Biochemist: The target is a DUF503 domain-containing protein from Planctomycetota, possibly just one domain of it: MIALGVSIGVHPWFANVAARPRWASMVIGVLQVELGIDGARSLKDKRRVVSSLKDRLHRHHQVSVAEVGSQDDCQVAIIGIVLASSDVSHCQSVLDRILVRIRDLRGCALNDQTTEILTGR

The starting design is a 68-residue minibinder: MDEFRASLLGLNGPDSAFVRLLVEAFLNFLRAEGAGGHSNPEVARRLLRRMRRFLRRRRRLLRRRRRS

In silico complex, binder last:
Amino acid sequence: MIALGVSIGVHPWFANVAARPRWASMVIGVLQVELGIDGARSLKDKRRVVSSLKDRLHRHHQVSVAEVGSQDDCQVAIIGIVLASSDVSHCQSVLDRILVRIRDLRGCALNDQTTEILTGR
Amino acid sequence: MDEFRASLLGLNGPDSAFVRLLVEAFLNFLRAEGAGGHSNPEVARRLLRRMRRFLRRRRRLLRRRRRS
Repeated sequence: MIALGVSIGVHPWFANVAARPRWASMVIGVLQVELGIDGARSLKDKRRVVSSLKDRLHRHHQVSVAEVGSQDDCQVAIIGIVLASSDVSHCQSVLDRILVRIRDLRGCALNDQTTEILTGR
Repeated sequence: MDEFRASLLGLNGPDSAFVRLLVEAFLNFLRAEGAGGHSNPEVARRLLRRMRRFLRRRRRLLRRRRRS
């Protein structure tokens, strides 16, 4: 796309095959969840639960996962989950599947969730 | 790319872990794409701007919840 923008008067049909720059279609899916972990009695217990969740998510999805709040509370984990993709529908599908997986977890409760799709347009 | 990281990492405070998460995902996507080979600074700037707007909006919403 960028190279085509400097070619005034040239029709872009010659670049119609995978000519769309991957950058132009890039989207970032963002999910934040608040988890209640009633069984955790220490920050070490919480770290075990969070690490287990990170491992599960990384095994099934190409996402970045980290604790992004409430680090001092062993019974609450604020988890950020982010992925980048060229397809909005893919981002939505992955985030939805992650939410289903989180809701089905034993030993923690989904207290709150926030979802956002960021585009370069 | 170091300029892009530095721009995002200049954000301090309660969003710093989230900023690192966003940067990591963005860079991982670029590495996975590999085949394109060249970066577009204008697209990167627009995406960075949207990330910053998102973080500002979240900070405002979180502050409203604290007041209650």

How does it sit?

Structural biologist: Its second and third helices lie across the target's largely hydrophobic beta sheet. From helix 2, binder F18, L21, L22 and A25 gather around target V82, while F29 reaches target M26 and A84 through S86. From helix 3, L47 and M51 meet target I28, F54 meets target V30, and arginines make polar contacts around the edge. All structures and binding effects here are predictions, not measurements, and may be mistaken.

Biochemist: What does P14S do to the binder?

Structural biologist: It is predicted to be neutral, so the starting design remains the running best. Proline and serine alike only graze target V68 from helix 2, which suggests that little depends on this side chain.

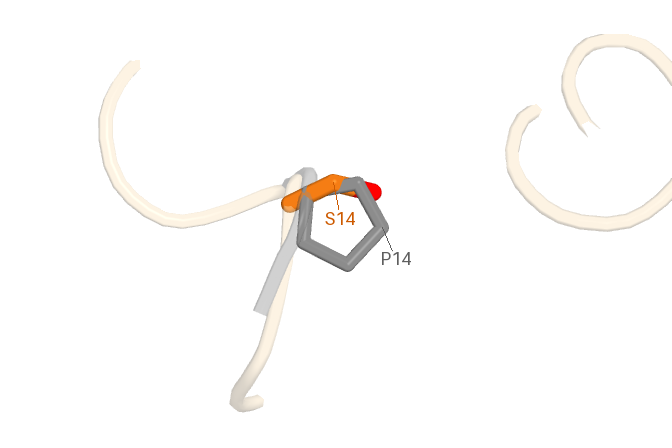
P14S, with no target residue near enough to draw; close-ups show the old side chain in gray, the new in orange and target residues in blue. Each close-up shows one of several predicted models, with close polar atoms joined by dashes; the discussion ignores those that don't recur across predictions.

Biochemist: How about L21H/F29Y/F54Y?

Structural biologist: Predicted binding is greatly reduced, and the binder has no reliable placement. L21 normally covers target S64, V65, A66, G80 and V82, a mostly nonpolar patch that probably suits histidine poorly. The tyrosines add hydroxyls where F29 meets target M26 and A84 and where F54 meets target V30. Burying polar groups without partners is costly, but any of these mutations could be responsible.

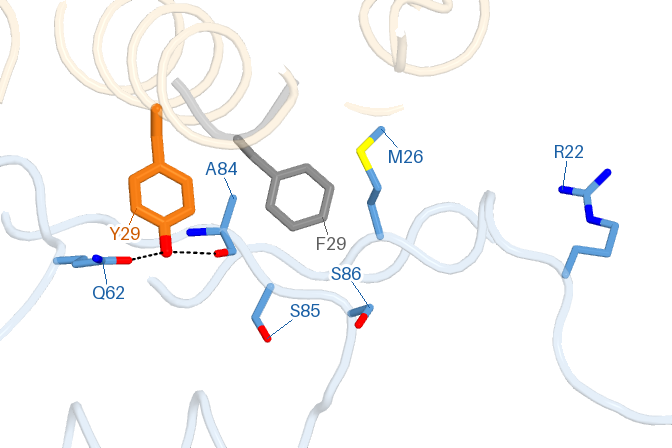
F29Y with target R22, M26, Q62, A84, S85 and S86.

Biochemist: And R50L?

Structural biologist: This variant is expected to be a weaker binder. R50, on helix 3, rests against target T119 and hydrogen-bonds to its backbone, a bond that a leucine side chain cannot make. That loss may matter in this design, though the variant's position is too uncertain to show what leucine does instead.

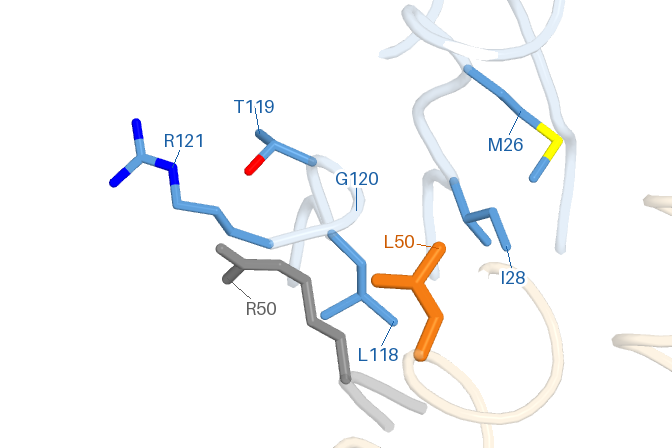
R50L with target M26, I28 and L118 through R121.

Biochemist: What happens with N12P/A17I/L22F?

Structural biologist: The combination is predicted to be beneficial and becomes the running best. Where L22 touched only target V82, F22 also spans target I28 and V30. I17 offers target V68 a larger side chain than alanine did, while loop position 12 has no consistent contact before or after. Elsewhere, binder A25 gains target L83, and R58 takes over from F18 against target Q32. Fuller coverage of the hydrophobic sheet is a plausible explanation, but the credit cannot be divided.

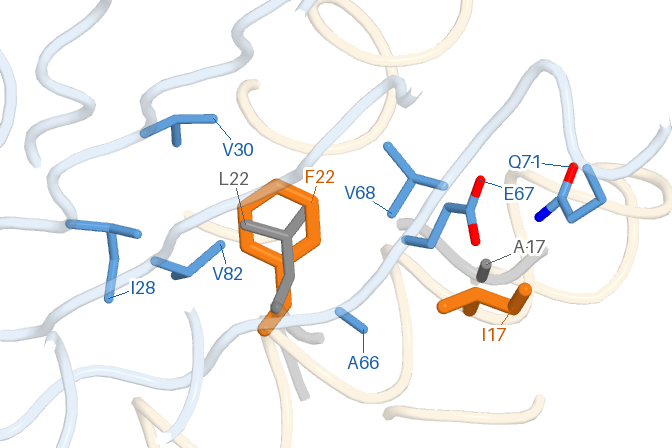
L22F and A17I with target I28, V30, A66, E67, V68, Q71 and V82.

Biochemist: What about P14M/S39D/R58T?

Structural biologist: Predicted binding is reduced. In the running best, R58 on helix 3 hydrogen-bonds to target Q32 and the backbone of target V68. The shorter threonine instead touches target V30 and L118 as the binder repositions. Binder R46 loses target G120, and L47 trades target I28 for W23. Neither M14 nor D39 engages the target consistently, so position 58 is the likeliest cause, although it is not isolated.

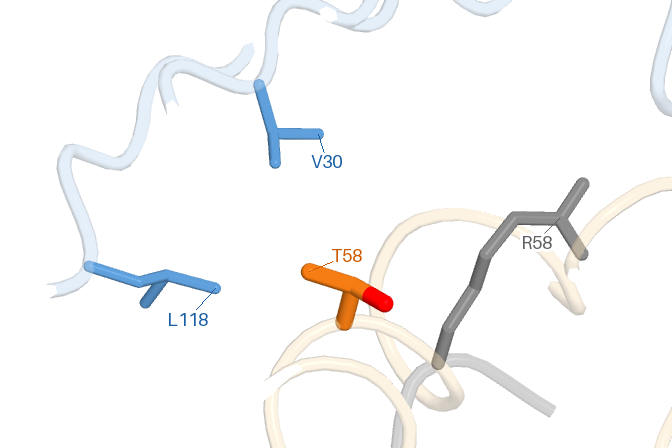
R58T with target V30 and L118, the old binder superimposed on the new pose.

Biochemist: And R58W alone?

Structural biologist: It is predicted to be deleterious. Tryptophan gives up the arginine's hydrogen bonds and lies against target V30 and V82. The binder moves, and although F54 gains target I28 and L118, F18 loses target V30, G80 and V82. The new ring seems to compete for surface that the binder already covers.

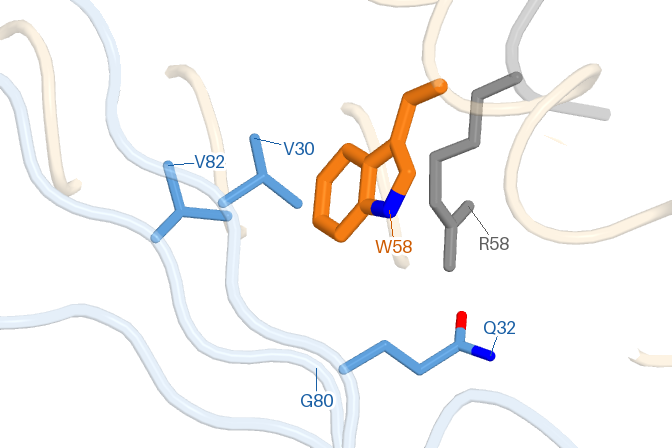
R58W with target V30, Q32, G80 and V82, the old binder superimposed on the new pose.

Biochemist: How does F22L/E24Q/R58D fare?

Structural biologist: It is expected to be a much weaker binder, with no dependable docking position. F22L removes the ring spanning target I28, V30 and V82. E24Q alters a helix 2 residue that hydrogen-bonds to target S64, and R58D puts a short acid where a long basic side chain reached target Q32 and V68. The losses may add up, but their shares are unknown.

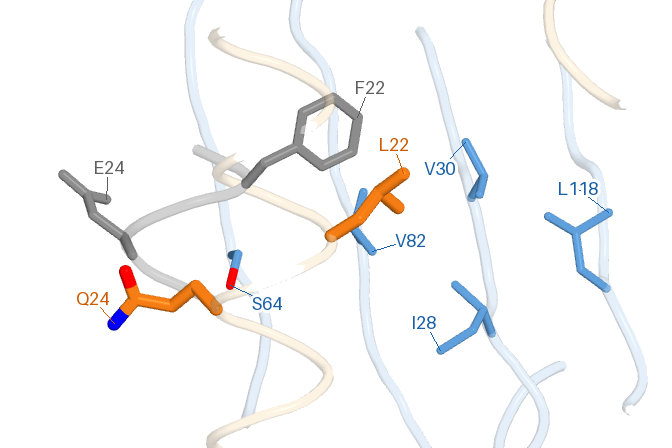
F22L and E24Q with target I28, V30, S64, V82 and L118.

Biochemist: What does M51Y do?

Structural biologist: Predicted binding is reduced. M51, on helix 3, fits against target I28 and L118. Tyrosine keeps L118 but exchanges I28 for V30, and the binder settles differently. A flexible methionine probably fits this space better than a rigid ring with a polar tip.

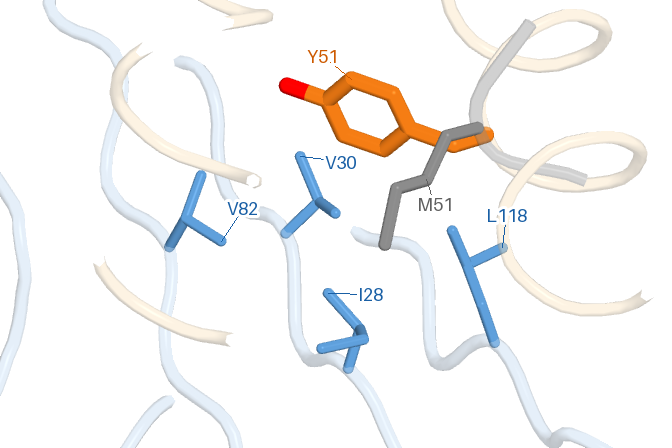
M51Y with target I28, V30, V82 and L118.

Biochemist: And F26L?

Structural biologist: Predicted binding is unchanged, so the running best keeps F26. Leucine preserves this helix 2 position's contact with target M26 and adds target I28, while binder F18 regains target Q32. Either hydrophobic side chain appears adequate, and extra contacts need not bring a gain.

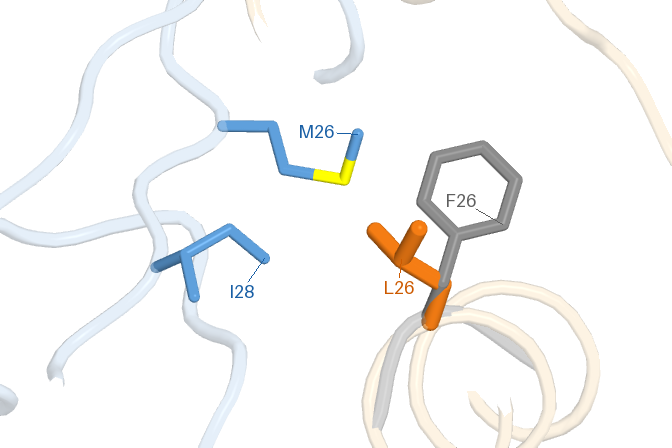
F26L with target M26 and I28.

Biochemist: What about E24D/F29N/F54N?

Structural biologist: That variant is predicted to be strongly deleterious, and where it would sit is unclear. Aspartate shortens the side chain that reached target S64. Small polar asparagines replace the rings covering target M26 and A84 at one site and target V30 at another. Lost hydrophobic contact is a reasonable suspect, though no single mutation can be blamed.

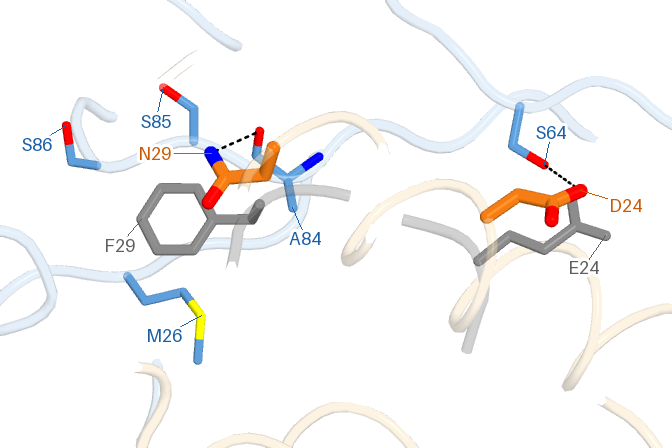
F29N and E24D with target M26, S64, A84, S85 and S86.

Biochemist: How about I17V/F54R/R65G?

Structural biologist: Predicted binding is sharply reduced, again without a trustworthy placement. Valine trims the side chain against target V68, and arginine puts a charge where F54 met nonpolar target V30. Glycine removes R65's salt bridges to target E34 and D112 and may loosen helix 3. Each variant altering F54 has fared badly, but always with other mutations present.

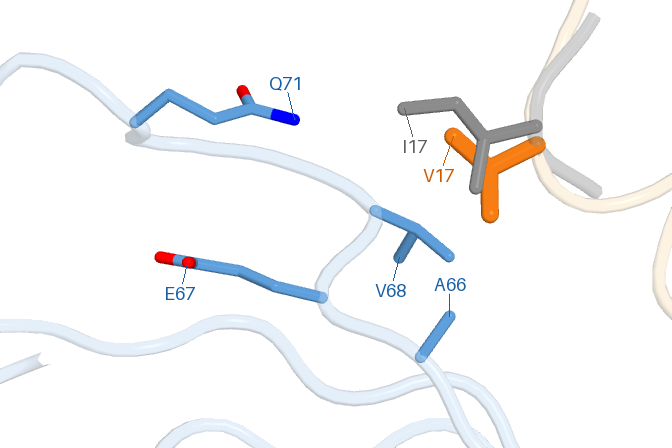
I17V with target A66, E67, V68 and Q71.

Biochemist: And F29M/L30D/R65K?

Structural biologist: It is predicted to be neutral and is not carried forward. M29 meets the same target residues as F29: M26, A84, S85 and S86. That suggests the site needs nonpolar bulk more than a ring. Binder position 30, on helix 2, has no lasting contact as leucine or aspartate. K65 keeps the salt bridge to target E34 but loses the one to D112.

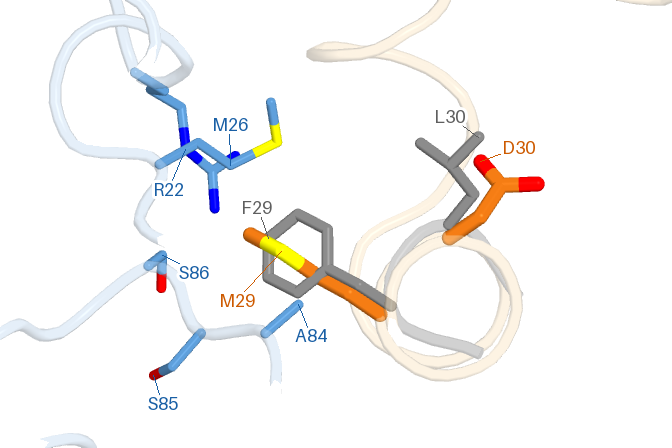
F29M and L30D with target R22, M26, A84, S85 and S86.

Biochemist: What does F18L do?

Structural biologist: A far weaker binder is expected, and its position on the target becomes uncertain. F18 lies across target V30, V68, G80 and V82. Glycine has no side chain, so it probably leaves a hollow that a broad ring fills better than leucine can. As the only mutation here, this one points directly to F18's importance.

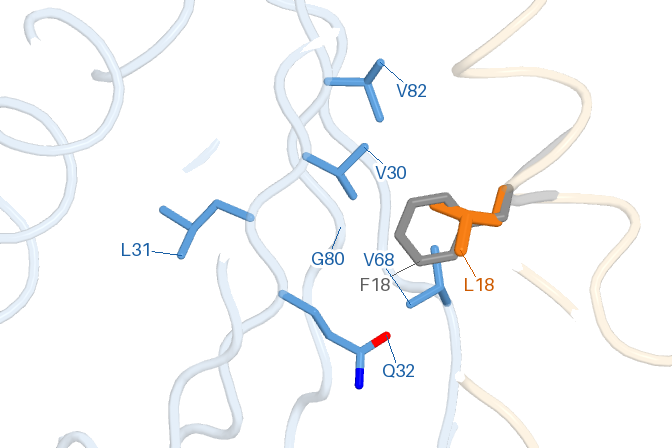
F18L with target V30, L31, Q32, V68, G80 and V82.

Biochemist: What about R50L on the current running best?

Structural biologist: Here it is predicted to be beneficial, giving a new running best. Arginine lay against target L118 and T119 and bonded to the T119 backbone. Leucine meets target I28, L118 and G120 as the binder readjusts. Binder R46 gains a hydrogen bond to the backbone of target M26, and L21 a backbone bond to target S64, while L47 loses target I28 and L118.

The same mutation reduced predicted binding in the starting design, and the backgrounds differ only by N12P/A17I/L22F. Perhaps those changes seat the binder so that leucine's hydrophobic contacts can outweigh the lost bond.

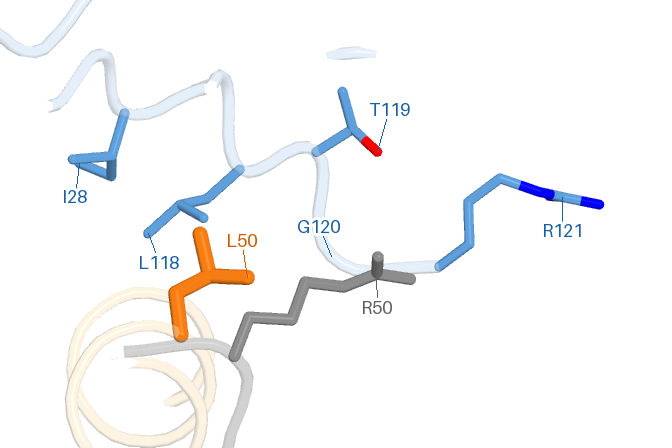
R50L with target I28 and L118 through R121.

Biochemist: And L47F?

Structural biologist: Predicted binding is improved, and this variant becomes the running best. L47, a helical turn from L50, was by now only brushing target M26 and I28. Phenylalanine makes proper contact with I28, although L50 loses target G120. The larger side chain seems to close a gap over the sheet.

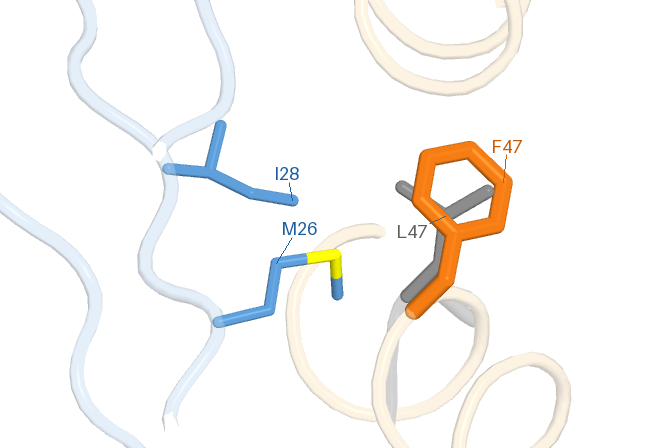
L47F with target M26 and I28.

Biochemist: How does V43A fare?

Structural biologist: It is predicted to be neutral, so V43 stays. Both side chains, early in helix 3, touch W23 on a target helix. With alanine, binder E42 also reaches W23 and R46 meets target A24, which may offset the lost bulk.

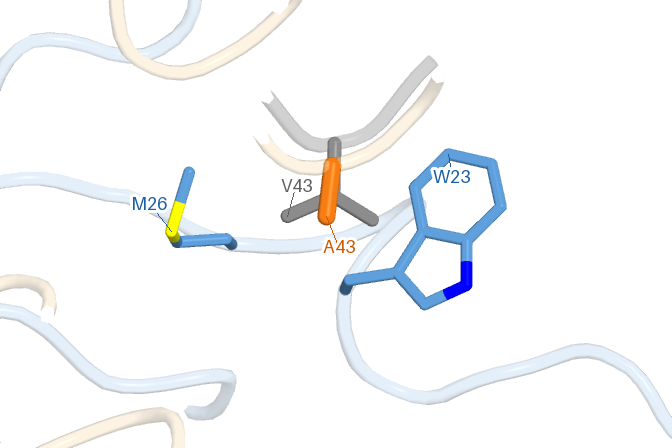
V43A with target W23 and M26.

Biochemist: What about E42P?

Structural biologist: Predicted binding is unchanged, and the mutation is not kept. E42 has no persistent target contact, whereas proline rests against target W23. Proline is often tolerated near the start of a helix, but this added contact brings no evident advantage.

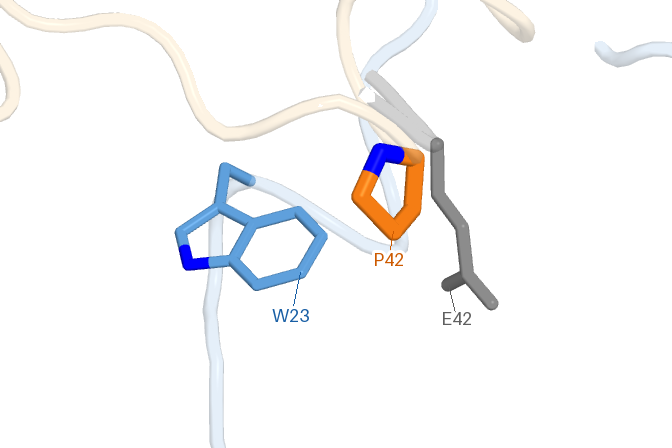
E42P with target W23.

Biochemist: And E33N?

Structural biologist: It is expected to bind about as well as the running best, which stays as it is. E33, on helix 2, only skims target R22, W23 and S86, and asparagine makes no regular contact. The glutamate's charge apparently contributes little, despite the nearby target arginine.

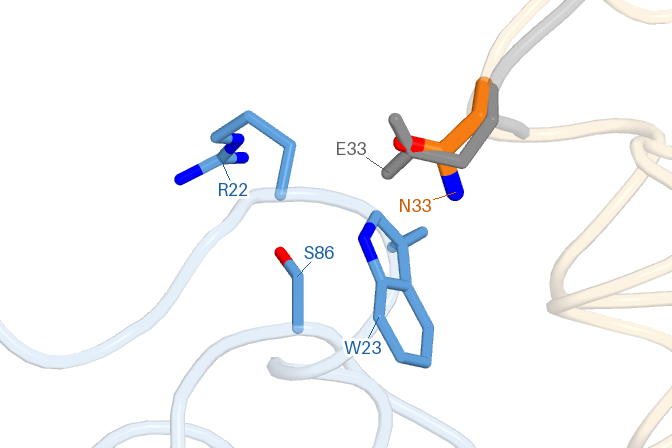
E33N with target R22, W23 and S86.

Biochemist: What happens with F4I/A6E/A35L?

Structural biologist: It is predicted to be neutral and is not adopted. Binder positions 4 and 6, on helix 1, have no sustained target contact either way. In the loop after helix 2, L35 reaches target W23 where alanine did not, again without a clear gain.

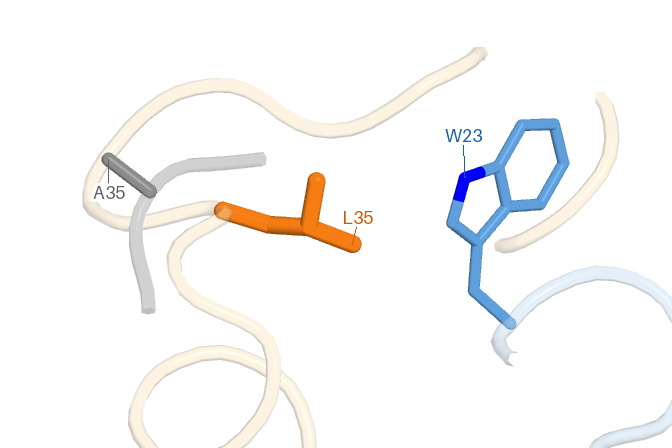
A35L with target W23.

Biochemist: Which design is best overall?

Structural biologist: The one carrying N12P/A17I/L22F/L47F/R50L. It is expected to be a much stronger binder than the starting design, and its interface is modelled with confidence.

Its sequence is: MDEFRASLLGLPGPDSIFVRLFVEAFLNFLRAEGAGGHSNPEVARRFLRLMRRFLRRRRRLLRRRRRS

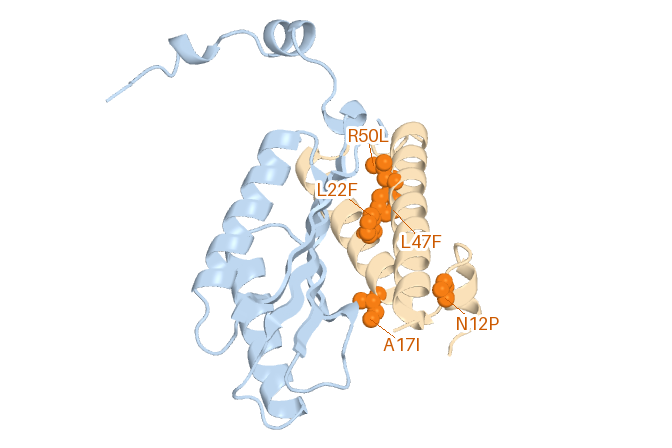
The final complex, with the target in pale blue, the binder in pale orange and side chains that differ from the start as orange spheres.

Biochemist: So what does this target want from a binder?

Structural biologist: The predictions favor well-fitted hydrophobic coverage of its sheet, especially target I28, V30, V68, V82 and L118. On binder helix 2, that means phenylalanine at 18, accompanied by I17, L21 and F22, whose individual contributions were not separated. Positions 26 and 29, by target M26, appear to accept nonpolar side chains with or without a ring. On helix 3, the predictions favor phenylalanine at 47, methionine over tyrosine at 51, and probably phenylalanine at 54. Leucine at 50 is favored only in the background containing N12P/A17I/L22F.

Around that core, the best design keeps long polar side chains: R58 bonding to target Q32, R46 to the backbone of target M26 and T119, and R57 to target E116. The predictions argue against replacing F18 with leucine, putting bulky rings at 51 or 58 and, less certainly, placing polar groups at 21, 29 or 54. Extra contacts with target W23 bring no predicted gain, so the fit over the sheet appears to matter most.